# Shaping a nanobody against a HesB/YadR/YfhF-family protein

The target was a HesB/YadR/YfhF-family protein from Caldalkalibacillus, possibly a single domain of it.

Target sequence: MILHVQLEERAKNWLVSKGKMLTVQLLKARGCCGGGPMELTTRLGEPDDPQRFKEIQVDDLRIFVPYHIEQFLKEDELQLKLWGLGPFKSIVVANRVDLF

Starting nanobody (VHH): QVQLVESGGGLVQAGGSLRLSCAASRSTITLLSMGWYRQAPGKQRELVADILIRGFTLYADSVKGRFTIARDNAKNTAYLQMNSLKPEDTAVYYCNALDLESPSTSLWGQGTQVTVSS

Folding the sequences together gives this model.
């Protein structure tokens, strides 16, 4: 099964400037009382546990995604967009579904 | 801390079958996923099969139709039925699980040897 990645141009340009590697990962959102929705998030660089991830090449960028990622997306594609201002920019998964 | 307790494995002739089991040591944890990876000497560890808490499965192409993964959520236990084994399946098989509350960090078992002779 092939996952298609849509990476908007301004996100692509930003990621090039930040080292060309992005890890998409699952995190449990934290609240004051514990327990929050499961979210797909991103961070720059390679994953700490690369064996749990598959690598997708987009141009000269390396995108690491967890196995089963399709179960956390609204479509059969991964939509990545740049969000934020100034030094507080990050790449977000635009088409995630909330699970658990 | 939670440990994964693995069982099964061993030596079997080509065409034979084995069943692997993996159980979490504490029953109060909720595991998002459970599965197996394998590593043959000189090779990278590769995914074999994985099952999400809701029952969605993922198999490596090389084992589709021969291996079946299942889980018993009440016991936090997963089973890998390996049929029609080939010498190429020879490897150390490692159980892996993801804690629902900390899904960015894996739990790994110690591994069990599976050897398939010609």
């Amino acid at each position: 099964m092939i996952l298609h990645v849509q990476l908007e141009e301004r996100a692509k340009n930003w990621l090039v400037s930040k080292g060309k590697m992005l890890t998409v990962q699952l995190l449990k959102a934290r609240g004051c009382c514990g327990g929050g929705p499961m979210e797909l998030t991103t961070r720059l660089g390679e994953p700490d546990d690369p064996q749990r991830f598959k690598e997708i090449q987009v141009d000269d960028l390396r995108i690491f995604v967890p196995y089963h990622i399709e179960q956390f997306l609204k479509e059969d594609e991964l939509q990545l967009k740049l969000w934020g201002l100034g030094p507080f920019k990050s790449i977000v998964v635009a088409n995630r579904v909330d699970l658990f | 801390q939670v440990q994964l307790v693995e069982s099964g494995g061993g030596l079997v002739q080509a065409g034979g079958s084995l069943r692997l089991s993996c159980a979490a040591s504490r029953s109060t944890i909720t595991l998002l996923s459970m599965g197996w990876y394998r590593q043959a000497p000189g090779k990278q560890r590769e995914l074999v099969a994985d099952i999400l808490i809701r029952g969605f499965t993922l198999y490596a192409d090389s084992v589709k139709g021969r291996f079946t993964i299942a889980r018993d959520n009440a016991k936090n236990t997963a089973y890998l039925q390996m049929n029609s084994l080939k010498p190429e399946d020879t490897a150390v098989y490692y159980c892996n699980a993801l804690d629902l509350e900390s899904p960015s960090t894996s739990l790994w078992g110690q591994g069990t040897q599976v050897t398939v002779s010609s």

Residues are numbered sequentially along each chain, not by an antibody scheme. The site on the target combined strand residues (Leu26, Leu27, Lys28, Met38), helical residues (Gln51, Arg52, His68, Gln71, Phe72) and loop residues (Arg30, Asp48, Asp49, Tyr67, Leu99, Phe100).

All structures and binding effects described here were computed, not measured. Each round made substitutions in the binder and compared the variant with the current lead, the best design up to that point.

## The CDR2 face and its neighbours

Round 1 made L58V/S104Q. Leu58 in CDR2 lay against the target's Tyr67 and His68, while Ser104 in CDR3 only grazed target Leu26 and Leu27. The pair was a heavy loser for predicted binding, and no reliable pose emerged. Shortening Leu58 may have loosened its fit against the rings, but the two effects could not be separated.

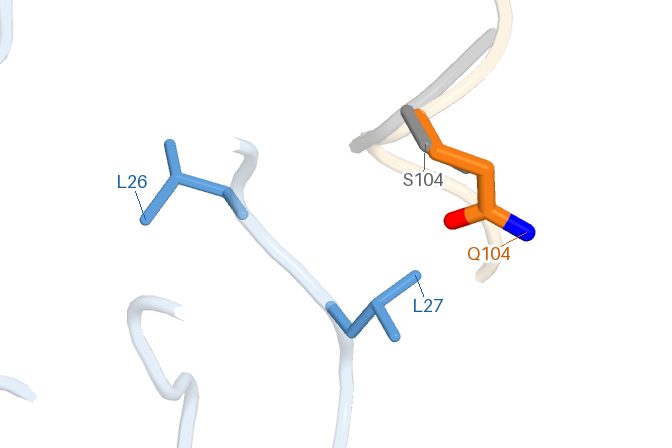
S104Q beside target Leu26 and Leu27, with the old side chain gray, the new one orange and target residues blue. Only one of the repeated predictions is pictured each time, with dashes for its possible hydrogen bonds; the text goes by what most predictions agree on, which may be fewer bonds.

Round 2 tried F56Q/L58S in CDR2, where Phe56 rested on the target's Gln71 and Leu58 on its Tyr67 and His68. Modelled with the target, the variant seemed a much weaker binder and had no dependable placement. Making both side chains polar probably removed too much hydrophobic cover.

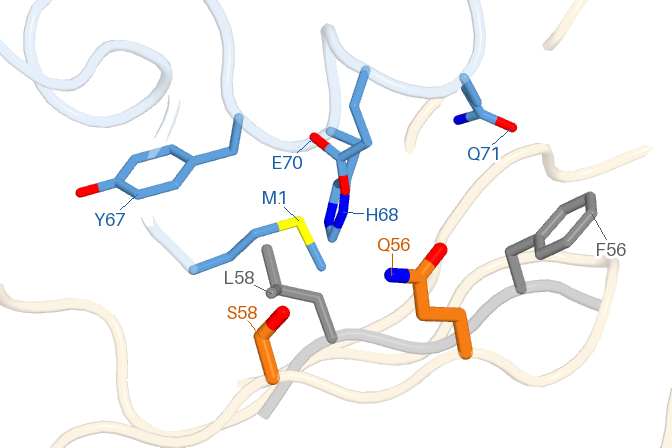
F56Q/L58S near target Tyr67, His68, Glu70 and Gln71.

Round 3 introduced D50N/S106Q. Asp50 in CDR2 formed a salt bridge with target Arg52 and a hydrogen bond with target His68. Ser106 in CDR3 hydrogen-bonded to target Asp49 and touched target Arg52. Predicted affinity was compromised, and the pose became uncertain. Asparagine lacks the charge for a salt bridge, and glutamine may have been too long for the serine's place.

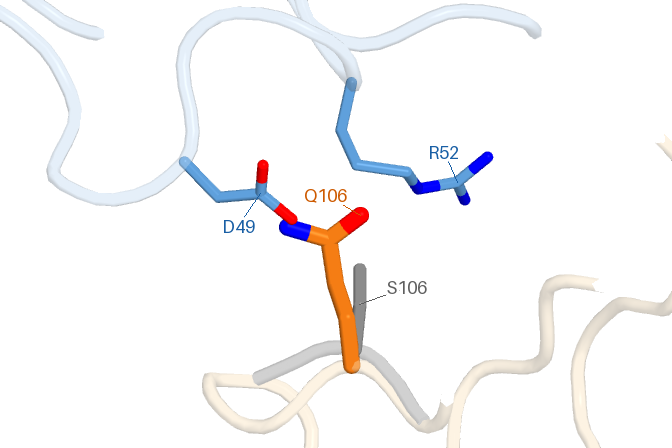
S106Q laid onto the earlier design's pose, with target Asp49 and Arg52.

## The rim of the interface

Round 4 combined L31F/S104Q. Leu31 in CDR1 had no consistent contact with the target, and Ser104 brushed target Leu26 and Leu27. This variant was predicted to be a better binder and became the current lead. Phe31 also made no lasting contact, and Gln104 only skimmed the target's Leu26, Leu27 and Lys28. Binder Glu101 lost its salt bridge to target Lys28, and binder Leu100 left target Met38, so the contacts did not explain the gain.

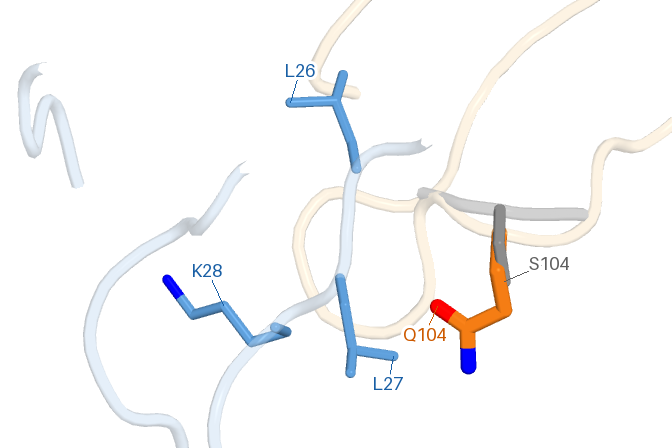
S104Q alongside target Leu26, Leu27 and Lys28.

Round 5 made R54G in CDR2. In the current lead, Arg54 hydrogen-bonded to the backbone of target Leu99 and lay on target Phe100. The substitution was about neutral for predicted binding and was not kept. Glycine made no persistent contact, suggesting that the arginine's interactions were worth little on balance.

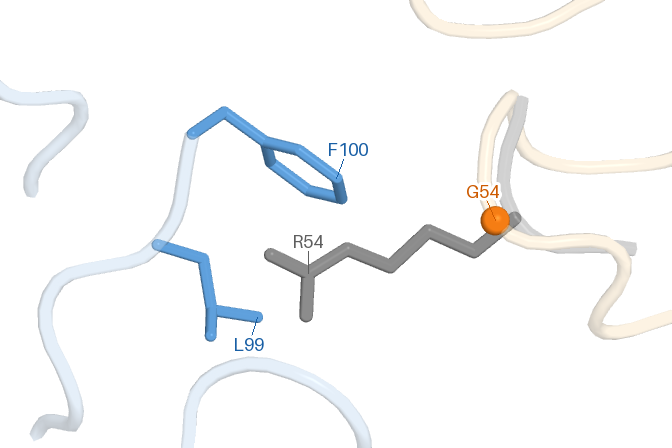
R54G next to target Leu99 and Phe100.

## CDR2 against the His68 helix

Round 6 tested L52K/P103L. Binder Leu52 in CDR2 sat against the target's His68 and Gln71, and Pro103 in CDR3 covered target Leu26, Leu27, Lys28 and Met38. The modelled variant appeared far weaker, with no settled pose. Burying a lysine is costly, and losing a proline can loosen a loop, so either could have contributed.

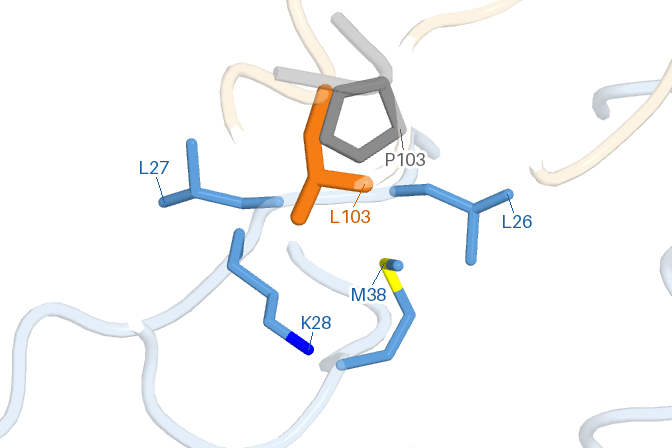
P103L laid onto the earlier design's pose, with target Leu26, Leu27, Lys28 and Met38.

Round 7 made L52F alone, replacing the leucine that met target His68 and Gln71. Predicted affinity fell sharply, and the binder could not be placed reliably. Because phenylalanine is also hydrophobic, the likely problem was shape: a broad, rigid ring in a space that suited leucine.

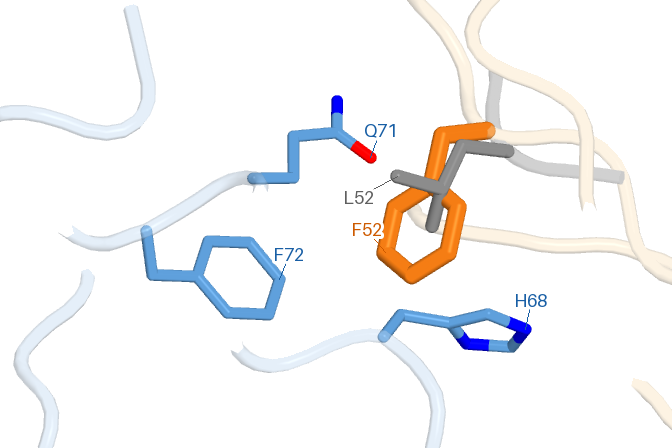
L52F among target His68, Gln71 and Phe72.

Round 8 paired L52G/F56L. Both original residues touched target Gln71, and Leu52 also touched target His68. Against the current lead, the pair was predicted to leave a far poorer binder, without a trustworthy pose. Glycine presumably emptied the space that Leu52 had filled, although the share of F56L was unknown.

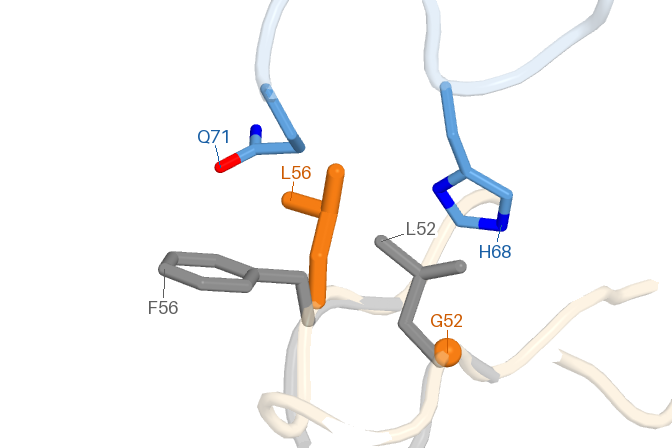
L52G/F56L laid onto the earlier design's pose, with target His68 and Gln71.

Round 9 joined L52F/R54G, altering the leucine on target His68 and Gln71 and the arginine on target Leu99 and Phe100. The combination lost heavily in predicted binding and gave no clear pose. Given rounds 5 and 7, Phe52 was the probable cause, and trimming its neighbour did not rescue it.

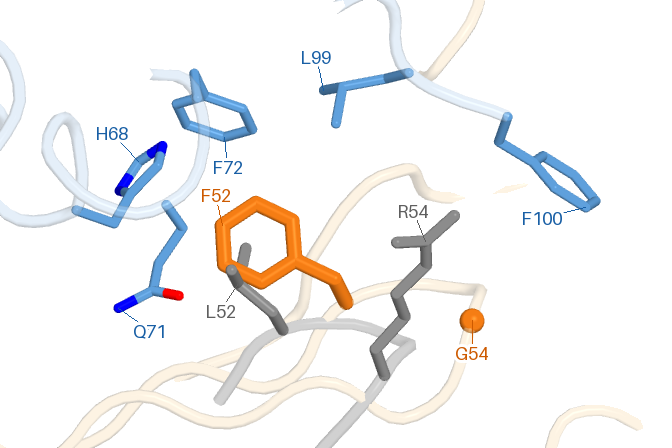
L52F/R54G with target His68, Gln71, Phe72, Leu99 and Phe100.

## The Phe100 loop and the Tyr67 patch

Round 10 made L32V/R54M. Leu32 in CDR1 and Arg54 both leaned on target Phe100, and the arginine also bonded to the backbone of target Leu99. In the model, the variant seemed a weaker binder. Val32 still reached target Phe100, and Met54 touched target Leu99 and Phe100 without the hydrogen bond. Binder Arg45 gained a hydrogen bond to target Gln51, and binder Leu100 regained target Met38. These contacts offered no clear reason for the decline.

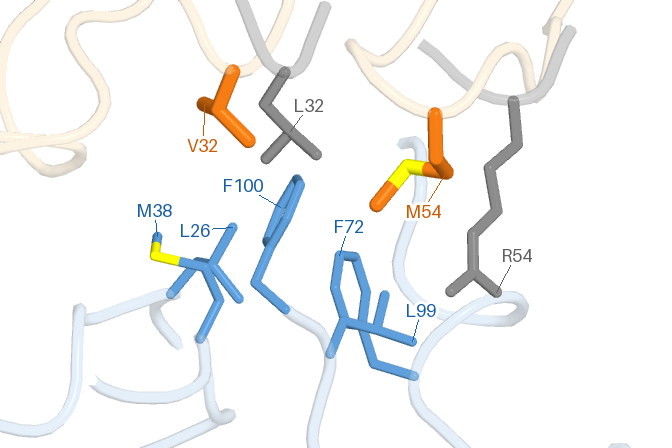
L32V/R54M with target Leu26, Met38, Phe72, Leu99 and Phe100.

Round 11 isolated L58S, at the leucine resting on target Tyr67 and His68. Computed affinity was severely compromised, and no firm pose remained. A small polar side chain probably could not supply the nonpolar contact these rings favored, which alone could have accounted for round 2.

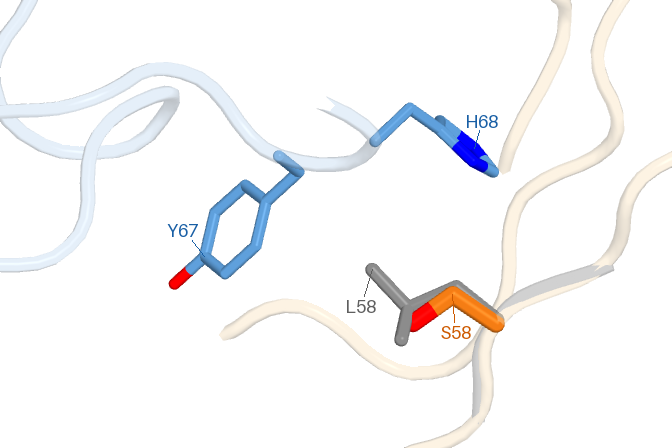
L58S laid onto the earlier design's pose, with target Tyr67 and His68.

Round 12 tried R54N, again replacing the arginine on target Phe100 and the Leu99 backbone. The substitution was predicted to give a better binder, and this variant became the current lead. Asn54 kept the contact with target Phe100 but not the hydrogen bond. A compact amide may have preserved packing that glycine lacked, without the cost of ordering a long, flexible side chain.

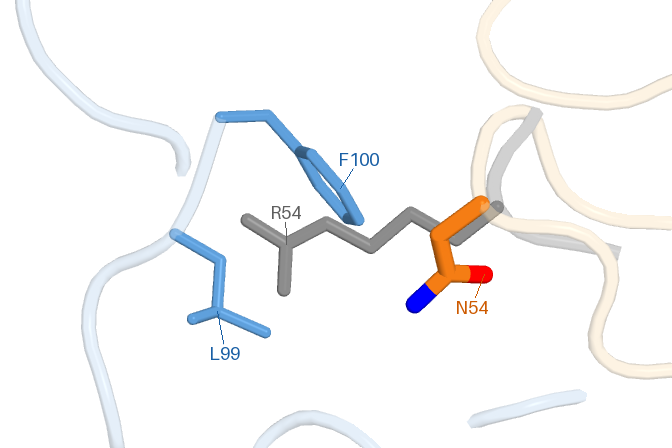
R54N beside target Leu99 and Phe100.

Round 13 tested F56Q/L58V. In the new lead, Phe56 touched target Gln71 and Leu58 touched target Tyr67. The pair was a substantial loser for predicted binding. Gln56 still met target Gln71, Val58 contacted target His68 instead of Tyr67, and binder Leu32 picked up target Met38. Polarity at position 56 or the loss of the tyrosine contact may have been responsible.

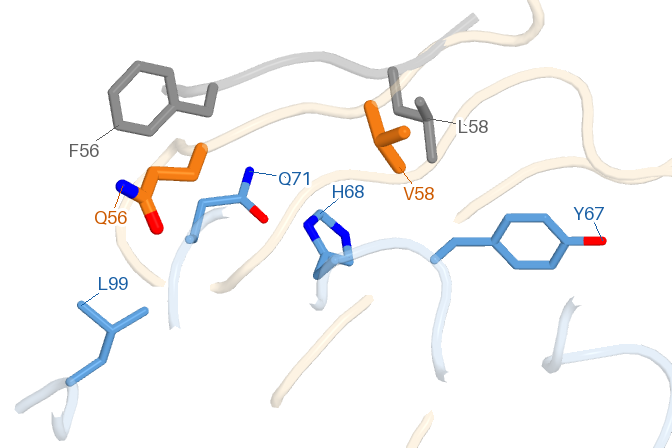
F56Q/L58V with target Tyr67, His68, Gln71 and Leu99.

Round 14 introduced I51L/L58N. Ile51 in CDR2 made only glancing contact with target His68, while Leu58 lay on target Tyr67. The modelled variant looked much weaker and lacked a convincing pose. The result fitted a dislike of polar residues at position 58, though I51L was never tested alone.

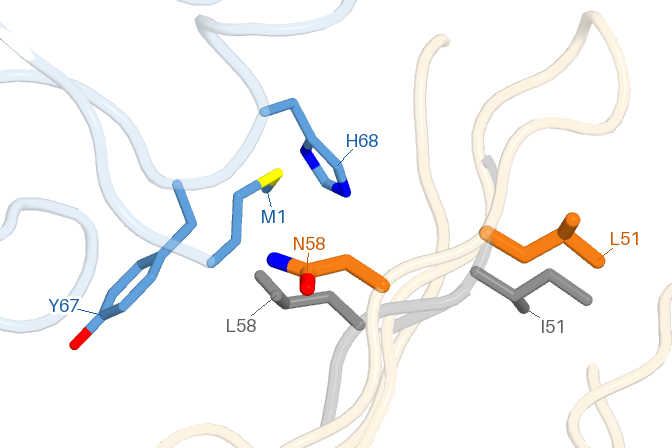
I51L/L58N near target Met1, Tyr67 and His68.

## Around His68 and along the target strand

Round 15 made D50H/I53M in CDR2. Asp50 touched and hydrogen-bonded to target His68, and Ile53 rested on target Phe100. Predicted affinity dropped steeply, and the pose was unresolved. As in round 3, removing the aspartate accompanied a loss, hinting that a small acid suited this spot, though a second substitution was present each time.

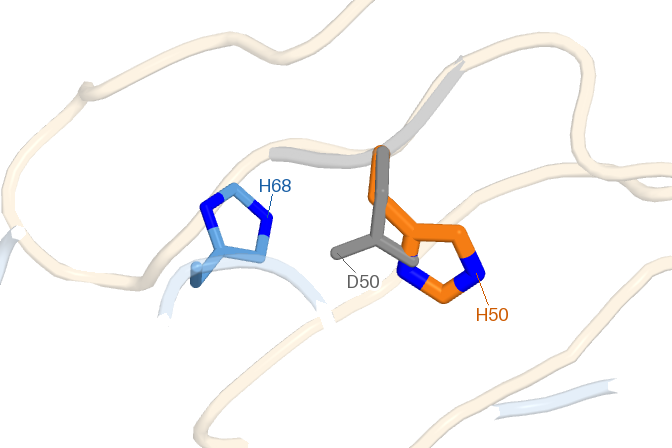
D50H laid onto the earlier design's pose, with target His68.

Round 16 tried I53R/P103R. Ile53 contacted target Phe100, and Pro103 covered target Leu26, Leu27 and Met38. The pair was predicted to leave a far poorer binder than the current lead, with no credible pose. Both substitutions put charge against hydrophobic surface, and this round could not tell their effects apart.

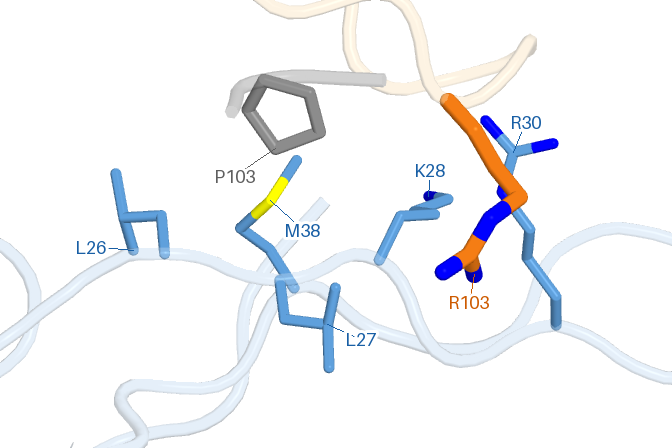
P103R laid onto the earlier design's pose, with target Leu26, Leu27, Lys28, Arg30 and Met38.

Round 17 combined L58V/P103R, changing the leucine on target Tyr67 and the proline on target Leu26, Leu27 and Met38. The pair was a winner for predicted binding and became the current lead.

The pose shifted. Val58 now met both Tyr67 and His68 of the target. Arg103 lay along target Leu27 and Arg30 and hydrogen-bonded to the backbone of target Lys28, despite the like charge of Arg30. Binder Leu32 traded target Phe100 for Met38, binder Leu52 traded target Gln71 for Leu26, and binder Ile53 left target Phe100. Binder Ser33 gained a hydrogen bond to target Arg52. Both substitutions had appeared in losing pairs, so their value probably depended on their partners and on this new seating.

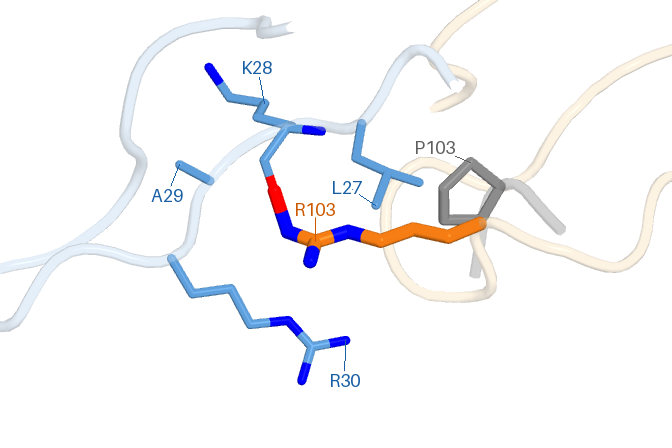
P103R with the old binder laid onto the new pose, beside target Leu27, Lys28, Ala29 and Arg30.

Round 18 made F56L/N96S. Phe56 now touched target Gln71 and Leu99, and Asn96 in CDR3 hydrogen-bonded to target Arg52. Modelled in complex, the variant seemed a stronger binder and became the current lead.

Leu56 retained target Gln71, and Ser96 retained the hydrogen bond. Binder Asp50 recovered its salt bridge with target Arg52, although binder Leu98 lost contact with that arginine. Binder Asn54 bonded to the backbone of target Phe100, and binder Arg103 moved clear of target Arg30. The smaller side chains may have let the interface settle, but neither could be credited alone.

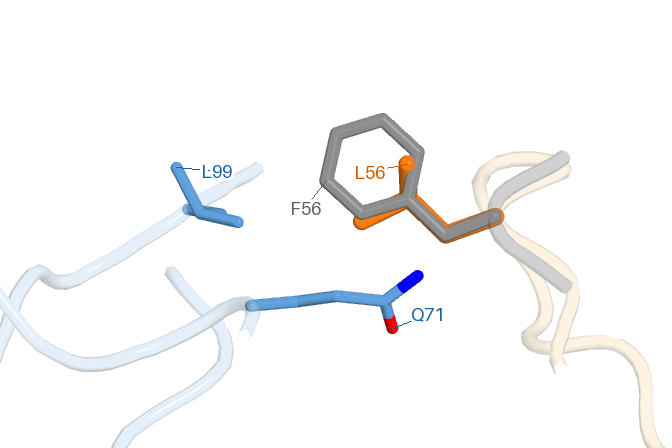
F56L beside target Gln71 and Leu99.

## What the target favors

The best design overall came from round 18 and carried L31F/R54N/F56L/L58V/N96S/P103R/S104Q. It was predicted to bind far better than the starting nanobody, and its interface was modelled with confidence.

Final sequence: QVQLVESGGGLVQAGGSLRLSCAASRSTITFLSMGWYRQAPGKQRELVADILINGLTVYADSVKGRFTIARDNAKNTAYLQMNSLKPEDTAVYYCSALDLESRQTSLWGQGTQVTVSS

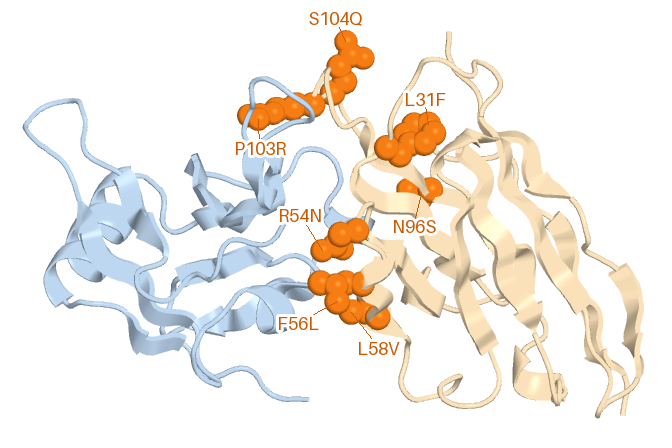
The whole final complex, with the target pale blue, the binder pale orange and side chains that differ from the start shown as orange spheres.

The predictions favored a hydrophobic CDR2 face of the right size. Leucine at binder position 52 fitted against the target's Leu26, Met38, His68 and Phe72. Position 58 suited leucine or, in the shifted pose, valine against target Tyr67 and His68. Position 56 accepted phenylalanine or leucine against target Gln71.

Beside this face, the models favored polar partners for target Arg52: an acid at binder position 50 and small hydrogen-bonding residues at 33 and 96. Binder Ser106 and Trp108 bonded to target Asp49, and binder Arg45 to target Gln51. At the rim, binder Asn54 and Arg103 reached the backbone of target Phe100 and Lys28, respectively, although the arginine was favored only together with Val58.

The predictions argued most directly against phenylalanine at binder position 52 and serine at 58. Evidence from pairs also discouraged lysine or glycine at 52, glutamine at 56, asparagine at 58, and replacing Asp50 or Ile53.